A tryptophan sits in a loop near the end of this target's chain, among a proline, a threonine and a pair of lysines. The site around it also includes strands that mix greasy and charged side chains. The protein is Immunity protein 50 of a polymorphic toxin system from Kitasatospora, possibly just one domain of it, and its designed partner is an 85-residue minibinder.

Target: MTPVWADLLRNPEKISALYGDVRGIDRLTLRSVNLDRRGPTVTLRLSTNRLPDHPPVDWVEFGCDTVEFHLQFLDVADLSMTGHGLPEDTSLQVIEQENSRVKVEAHGDSTRLAFSCHRSVTIGRLSAWNSRAADGEPTHRYLSPLDRRLHAAPPETWKKNYYGRI

Starting binder: GVDSVDIQAGQPFVAVRNKDTGTMNVAIAQKGEVKIATLGKQMTEEDRQEFIKALEEAREEAKDNPEKVKIYSKAIELVKKLEVQ

Here is the predicted structure of the unmutated complex.
């Protein structure tokens, strides 16, 4: 069986509550990439237009048609990346390797991203927004109560103190 | 060097990792500025040459877009001036 990115989630509970088949989320828009040497980690901000099977009531009331989340990859090696414009529709592929590692590849019209990492992937900052209502910055409806308190604006892919410890 | 780099919407970019050192070099354009960031240790001459090659390839790919050509040419100019080991 060929794995998909959803099979690697260490914390799948929240996205599994939204979608009956998380493995069916296969068309993604790559919105940002964070590269952090301290892990080393790669964090991808991704969105999908696939509507949840079980959306929260406020997502329905707000007319949300886009779901966004972060995927964080650990112990990253062999990273290569080029591209000319995000956001971009991408396919995200995972290839099992030895020693509990995987190779991750993302390909879009201009973006090529590839790296190896530990097979344990973390998903976070699940939110939704209404692409039809925005005359500017969309309002994100976060799934987590903590994220709702922390963020009134679109989520970022970097740590909260990106340069604060310098 | 820096601890992390964000690549966001509307930012042409090139990122190259040196296979031998693990050093990651990123060129990002935002609002008319070009920034070079190195994740890890200081760039070596080999790192610089690989990064310039990747930038030249990105520039050729973008040859029909004068703004991107200018951005990548500026990035190449900056990388050539960086201190290396």
């Amino acid at each position: 069986m060929t794995p998909v990115w959803a099979d690697l989630l260490r914390n799948p509970e929240k996205i599994s509550a939204l979608y009956g088949d998380v493995r069916g989320i296969d068309r993604l828009t790559l919105r940002s990439v964070n590269l952090d040497r301290r892990g080393p980690t790669v964090t991808l901000r991704l969105s999908t237009n696939r509507l949840p099977d079980h959306p929260p009531v406020d997502w329905v009331e707000f007319g949300c048609d886009t779901v966004e989340f972060h995927l964080q990859f650990l112990d990253v090696a062999d990273l290569s990346m080029t591209g000319h414009g995000l956001p971009e529709d991408t396919s995200l592929q995972v290839i099992e390797q030895e020693n509990s590692r995987v190779k991750v590849e993302a390909h879009g019209d201009s973006t090529r991203l590839a790296f190896s990492c530990h097979r344990s992937v973390t998903i976070g900052r699940l939110s939704a927004w209404n692409s039809r209502a925005a005359d500017g910055e969309p309002t994100h409806r976060y799934l987590s109560p903590l994220d709702r308190r922390l963020h009134a604006a679109p989520p970022e892919t970097w740590k909260k103190n990106y340069y604060g410890r310098i | 060097g820096v601890d992390s780099v964000d690549i966001q919407a509307g930012q042409p970019f090139v990122a190259v990792r040196n296979k031998d050192t693990g050093t990651m070099n990123v060129a990002i354009a935002q609002k008319g500025e070009v920034k070079i960031a190195t994740l890890g240790k200081q760039m070596t001459e080999e790192d610089r040459q690989e990064f310039i090659k990747a930038l030249e390839e990105a520039r050729e790919e973008a040859k029909d877009n004068p703004e991107k050509v200018k951005i990548y040419s500026k990035a190449i100019e900056l990388v050539k001036k960086l201190e290396v080991q």

Every structure here is predicted, and every verdict on binding is computed from those structures rather than measured. Each candidate edits the current lead, initially the starting binder, which has no reliable placement on the target.

## Candidate 1: G10F and G40E

Which is predicted to bind more tightly, the G10F/G40E variant or the current lead?

Result: The current lead. Neither design docks convincingly, so contacts cannot explain the drop. Both edits replace loop glycines, which may allow backbone turns that other residues resist.

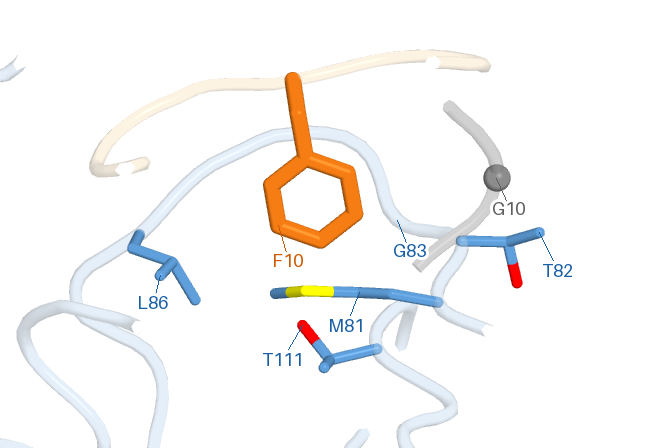
G10F near target M81, G83 and L86, with the old binder laid onto the new pose; the old side chain is gray, the new one orange and target residues blue. Throughout, dashed lines are the polar contacts of just the one model drawn; the text follows the consensus of the predictions, so the two can differ.

## Candidate 2: S4Y

In the model, does S4Y tighten or loosen the complex?

Result: Neither, so the lead stays. The tyrosine, in the binder's first strand, rests against target D36, whereas the serine has no dependable placement. That contact brings no clear benefit.

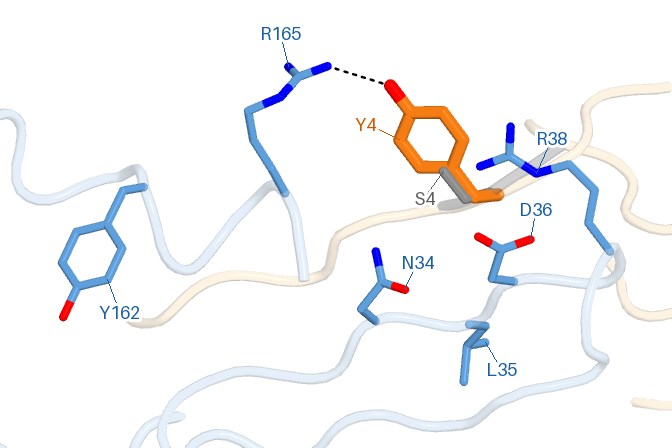
S4Y with target N34, D36 and R38.

## Candidate 3: D6E

After D6E, how well is the binder expected to bind?

Result: Probably about as well as before. This first-strand edit keeps the negative charge and extends its reach, but the binder's position remains uncertain.

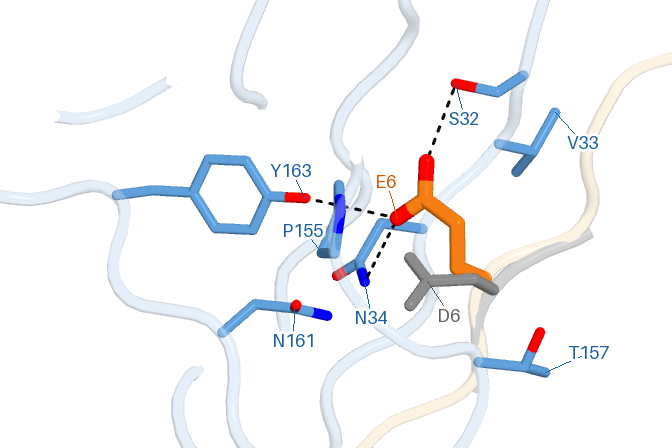
D6E with target N34, P155 and T157.

## Candidate 4: L39F

Set L39F beside the current lead: which has the tighter predicted binding?

Result: They look equivalent. An aromatic ring replaces leucine in the binder's fourth strand, and neither version finds a convincing pose.

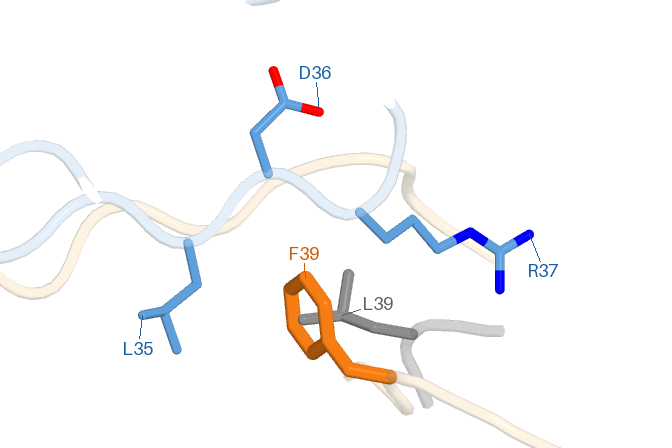
L39F with target L35, D36 and R37.

## Candidate 5: V2W

Does V2W strengthen or weaken the modelled complex?

Result: It is essentially unchanged. The tryptophan, in the binder's opening loop, lies against target W158, where the valine has no reliable contact. Aromatic rings often pack well together, but this pairing does not displace the lead.

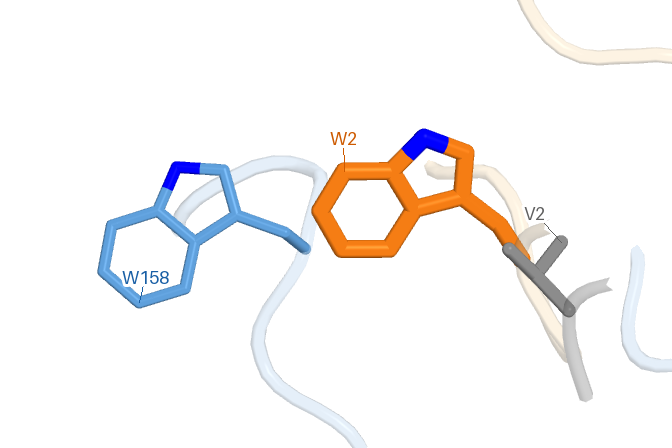
V2W with target W158.

## Candidate 6: V2M and A58Y

With V2M and A58Y, how does predicted binding fare?

Result: Probably much as before. Larger side chains in the binder's opening loop and first helix still leave it without a settled pose.

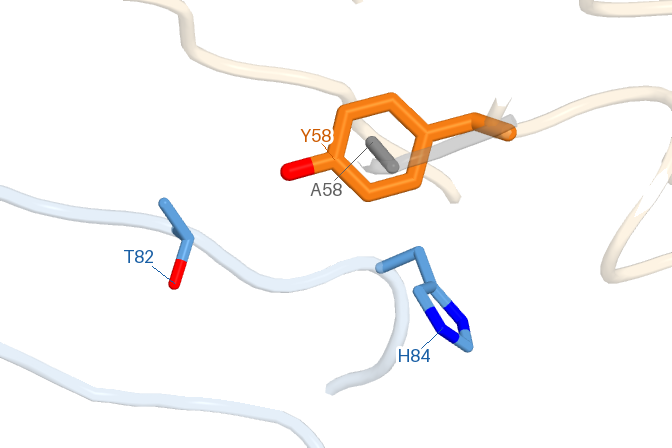
A58Y with target T82 and H84.

## Candidate 7: I7D

Which is computed to hold the target better, I7D or the current lead?

Result: The lead does. With neither confidently docked, there are no contacts to compare. Aspartate is charged and favors strands less than isoleucine, so it may unsettle the binder's first strand.

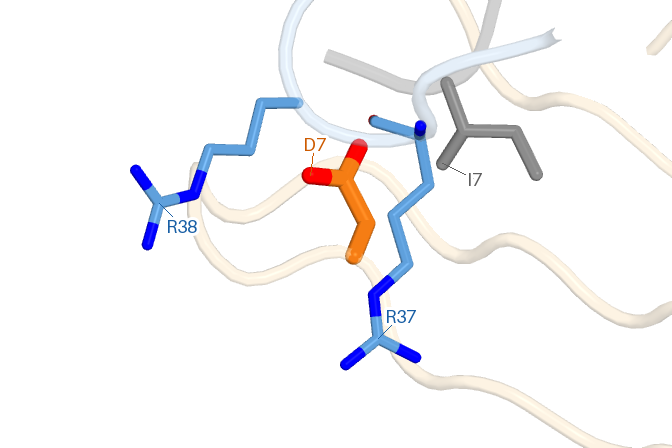
I7D near target R37 and R38, with the old binder laid onto the new pose.

## Candidate 8: S4K and A9W

Do S4K and A9W tighten or loosen the predicted complex?

Result: They loosen it. The binder gains a positive charge in its first strand and a bulky ring in the following loop. Its placement stays uncertain, and either edit could be responsible.

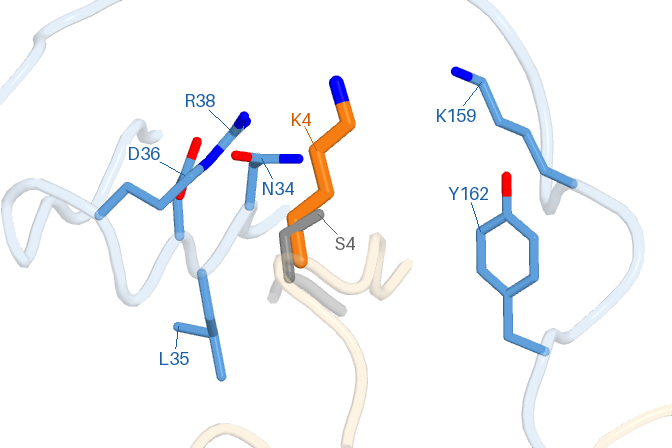
S4K with target D36, R38 and K159.

## Candidate 9: V5Y and L39W

After V5Y and L39W, what binding does the model expect?

Result: About the same, and the starting binder remains the lead. In the variant, first-strand Y5 makes a backbone hydrogen bond with target L35, and fourth-strand W39 leans on target L35, R37 and L79. The lead has no trustworthy contacts, yet these bring no clear gain.

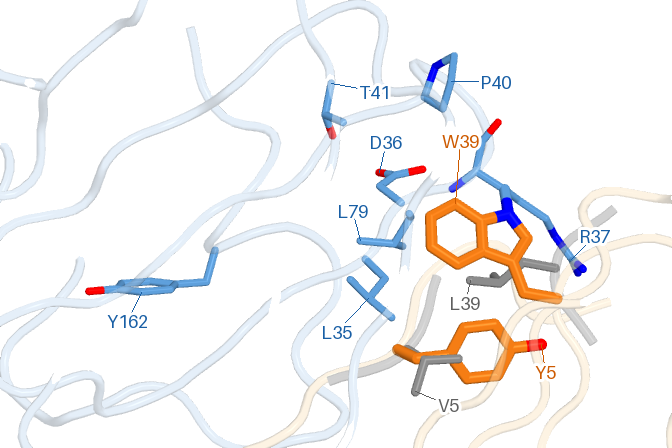
V5Y and L39W with target L35, R37 and L79.

## Candidate 10: M43P

Between M43P and the current lead, which is predicted to bind more tightly?

Result: The M43P variant, which becomes the lead. The binder now has a defined pose, although the proline makes no steady contact with the target. The effect is presumably indirect: proline restricts the backbone, and may steady the loop after the binder's fourth strand.

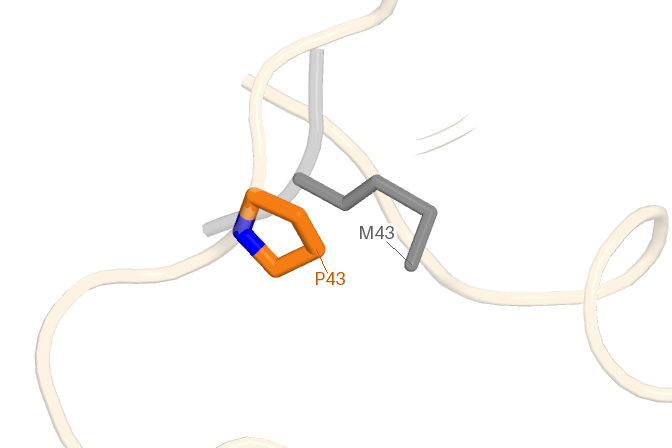
M43P, with no target residue close enough to be drawn.

## Candidate 11: V2K and M24P

In the model, do V2K and M24P firm up or loosen the complex?

Result: They loosen it, and the pose becomes unreliable. In the lead, binder V2 only grazes target R37 and K160, while third-strand M24 nestles against target L35 and L79. Lysine could be repelled by those positive neighbors. Proline removes a long greasy side chain and a backbone hydrogen-bond donor from a strand. Either could hurt.

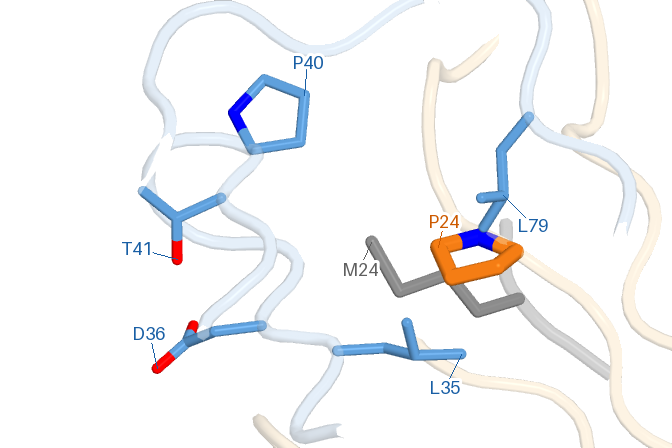
M24P with target L35, P40 and L79.

## Candidate 12: D3W and A58Y

After D3W and A58Y, how well should the binder bind, by prediction?

Result: Probably far less well, with no clear pose left. The lead's loop residue D3 forms salt bridges with target R37 and R38 and a backbone hydrogen bond with R37. Tryptophan cannot supply that charge. Binder A58 merely brushes target H84, but a tyrosine could crowd it, so the blame cannot be assigned.

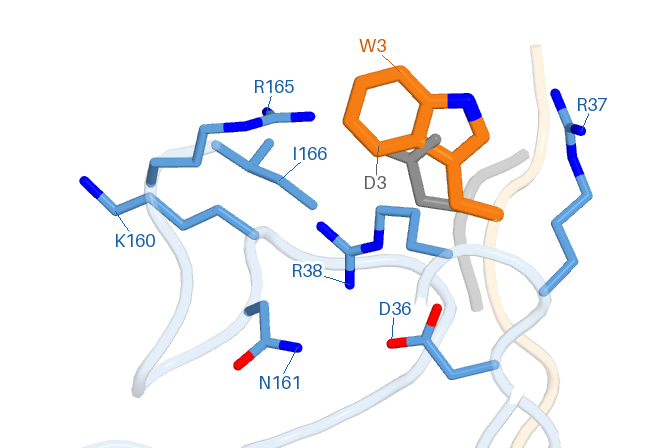
D3W with target R37, R38 and K160.

## Candidate 13: S4T and A15E

Which has the stronger computed binding, S4T/A15E or the current lead?

Result: The lead, by a wide margin; the variant no longer docks reliably. In the lead, binder S4 sits against target D36, and second-strand A15 lightly touches target M81 and T82. Threonine adds only a methyl group, while glutamate puts bulk and charge beside a greasy methionine. That makes A15E the likelier suspect, though neither is tested alone.

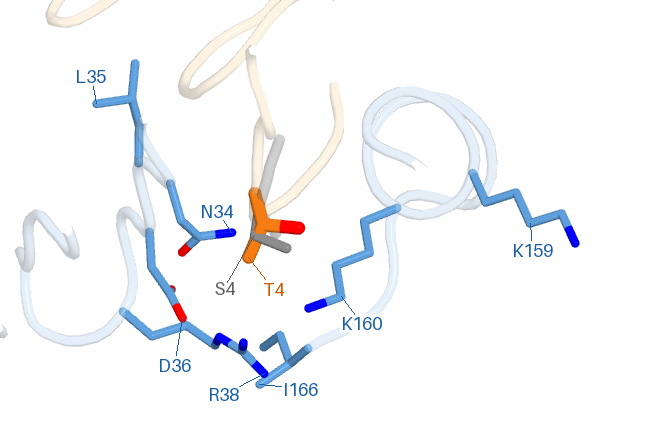
S4T with target D36, K159 and K160.

## Candidate 14: Q8Y and K68L

Do Q8Y and K68L tighten or loosen the modelled complex?

Result: They tighten it greatly, and both enter the lead. Binder loop residue 8 trades a hydrogen bond to the backbone of target P155 for packing on target S32. In the second helix, L68 lies against target H84 as the lysine did, and an uncharged side chain may suit that ring better.

The pose also shifts. Binder P12 reaches target H84, and binder M24 moves from target L79 to R37. Binder V5 leaves target W158, and binder Y72 loses its hydrogen bond to target H84. Neither edit can take sole credit.

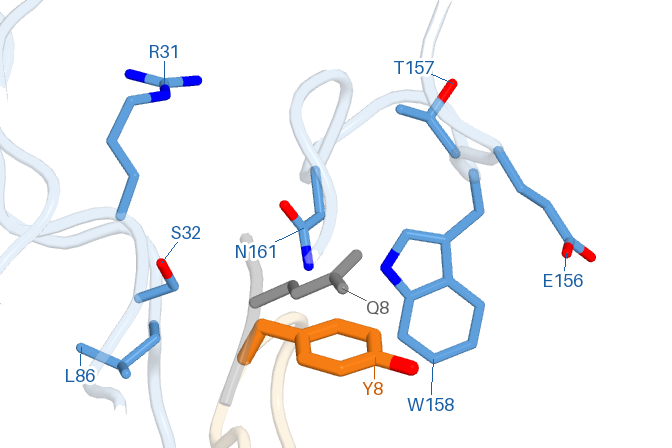
Q8Y with target R31, S32 and W158.

## Candidate 15: D3E and D6F

With D3E and D6F, how well is the binder predicted to bind?

Result: Probably much less well, and its placement turns uncertain. In the lead, binder D3 pairs with target R37 and R38, while binder D6 hydrogen-bonds to target N34 and forms a salt bridge with target R165. Glutamate keeps the charge but changes its reach, and phenylalanine can make neither of D6's polar contacts. The loss may come from either or both.

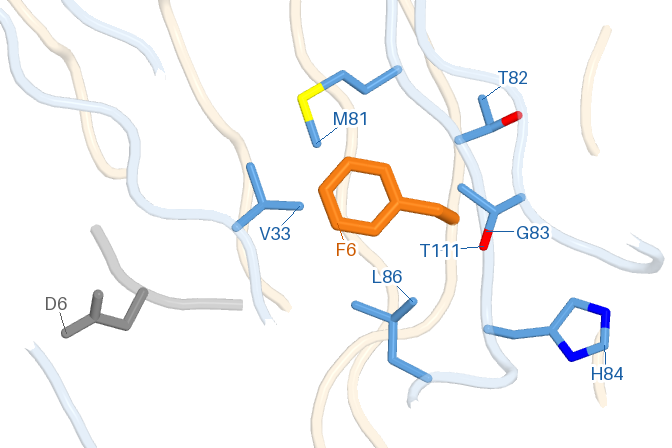
D6F near target V33, M81 and H84, with the variant laid onto the earlier design's pose.

## Candidate 16: Y8Q and R17Q

Compare Y8Q/R17Q with the current lead: which does the model expect to bind more tightly?

Result: The variant, which takes the lead. Binder Q8 gives up packing on target S32 and recovers its hydrogen bond to the backbone of target P155. Second-strand Q17 keeps the arginine's backbone pairing and packing with target L79. It adds hydrogen bonds to the backbone of target V76, D78 and L79, and packs against V76 and A77. A shorter amide, able to both donate and accept hydrogen bonds, plausibly fits this loop better.

Elsewhere, binder S4 gains a backbone bond with target K159, binder V5 bonds to target N34 and returns to W158, and binder M24 leaves target R37. The edits' separate effects are unknown, but the tyrosine at position 8 appears dispensable.

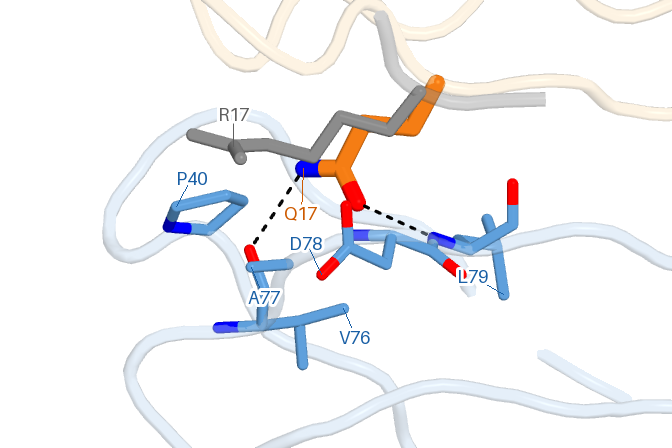
R17Q with target V76, A77, D78 and L79.

## The design and its interface

The best design overall carries R17Q, M43P and K68L, with position 8 back to glutamine. It is predicted to bind far better than the start, with a confidently modelled interface.

Final binder: GVDSVDIQAGQPFVAVQNKDTGTMNVAIAQKGEVKIATLGKQPTEEDRQEFIKALEEAREEAKDNPELVKIYSKAIELVKKLEVQ

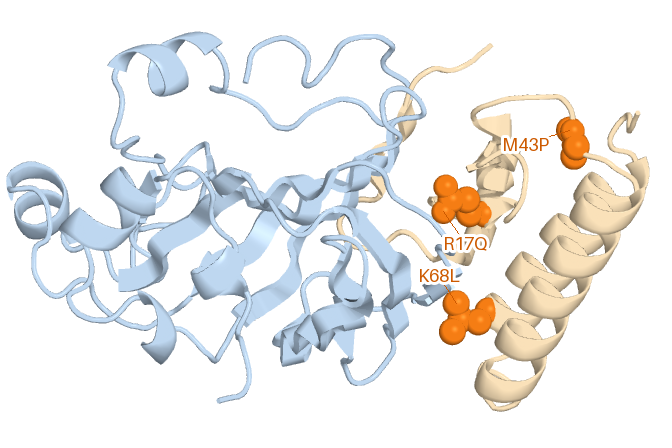
The final complex, with the target pale blue, the binder pale orange and side chains that differ from the start as orange spheres.

The predictions favor a binder that pairs backbones with this target along two stretches. Binder D3, V5 and I7 bond to target R37, L35 and V33, while binder F13, A15 and Q17 bond to target G83, M81 and L79. Binder S4 and D6 also bond to target K159 and T157.

The favored side chains are polar at several key spots: aspartate at binder position 3 for target R37 and R38, aspartate at 6 for N34, glutamines at 8 and 17 for target loop backbones, and glutamate at 61 for R112. Nonpolar groups cover much of the rest. Binder V5, M24, V26 and L39 meet target L35, and binder I7, F13 and A15 meet target M81. Binder V5, I28, A37 and K35 surround target W158, while binder P12 and L68 flank target H84. Away from the interface, proline is favored at binder position 43.

The predictions argue against aspartate at binder position 7. More tentatively, since these edits come in pairs, they discourage replacing the aspartates at 3 and 6, putting a charge at 15, proline at 24, or bulk in place of the glycines at 10 and 40. Adding aromatic rings to the undocked starting binder brings no predicted gain, even when they reach the target.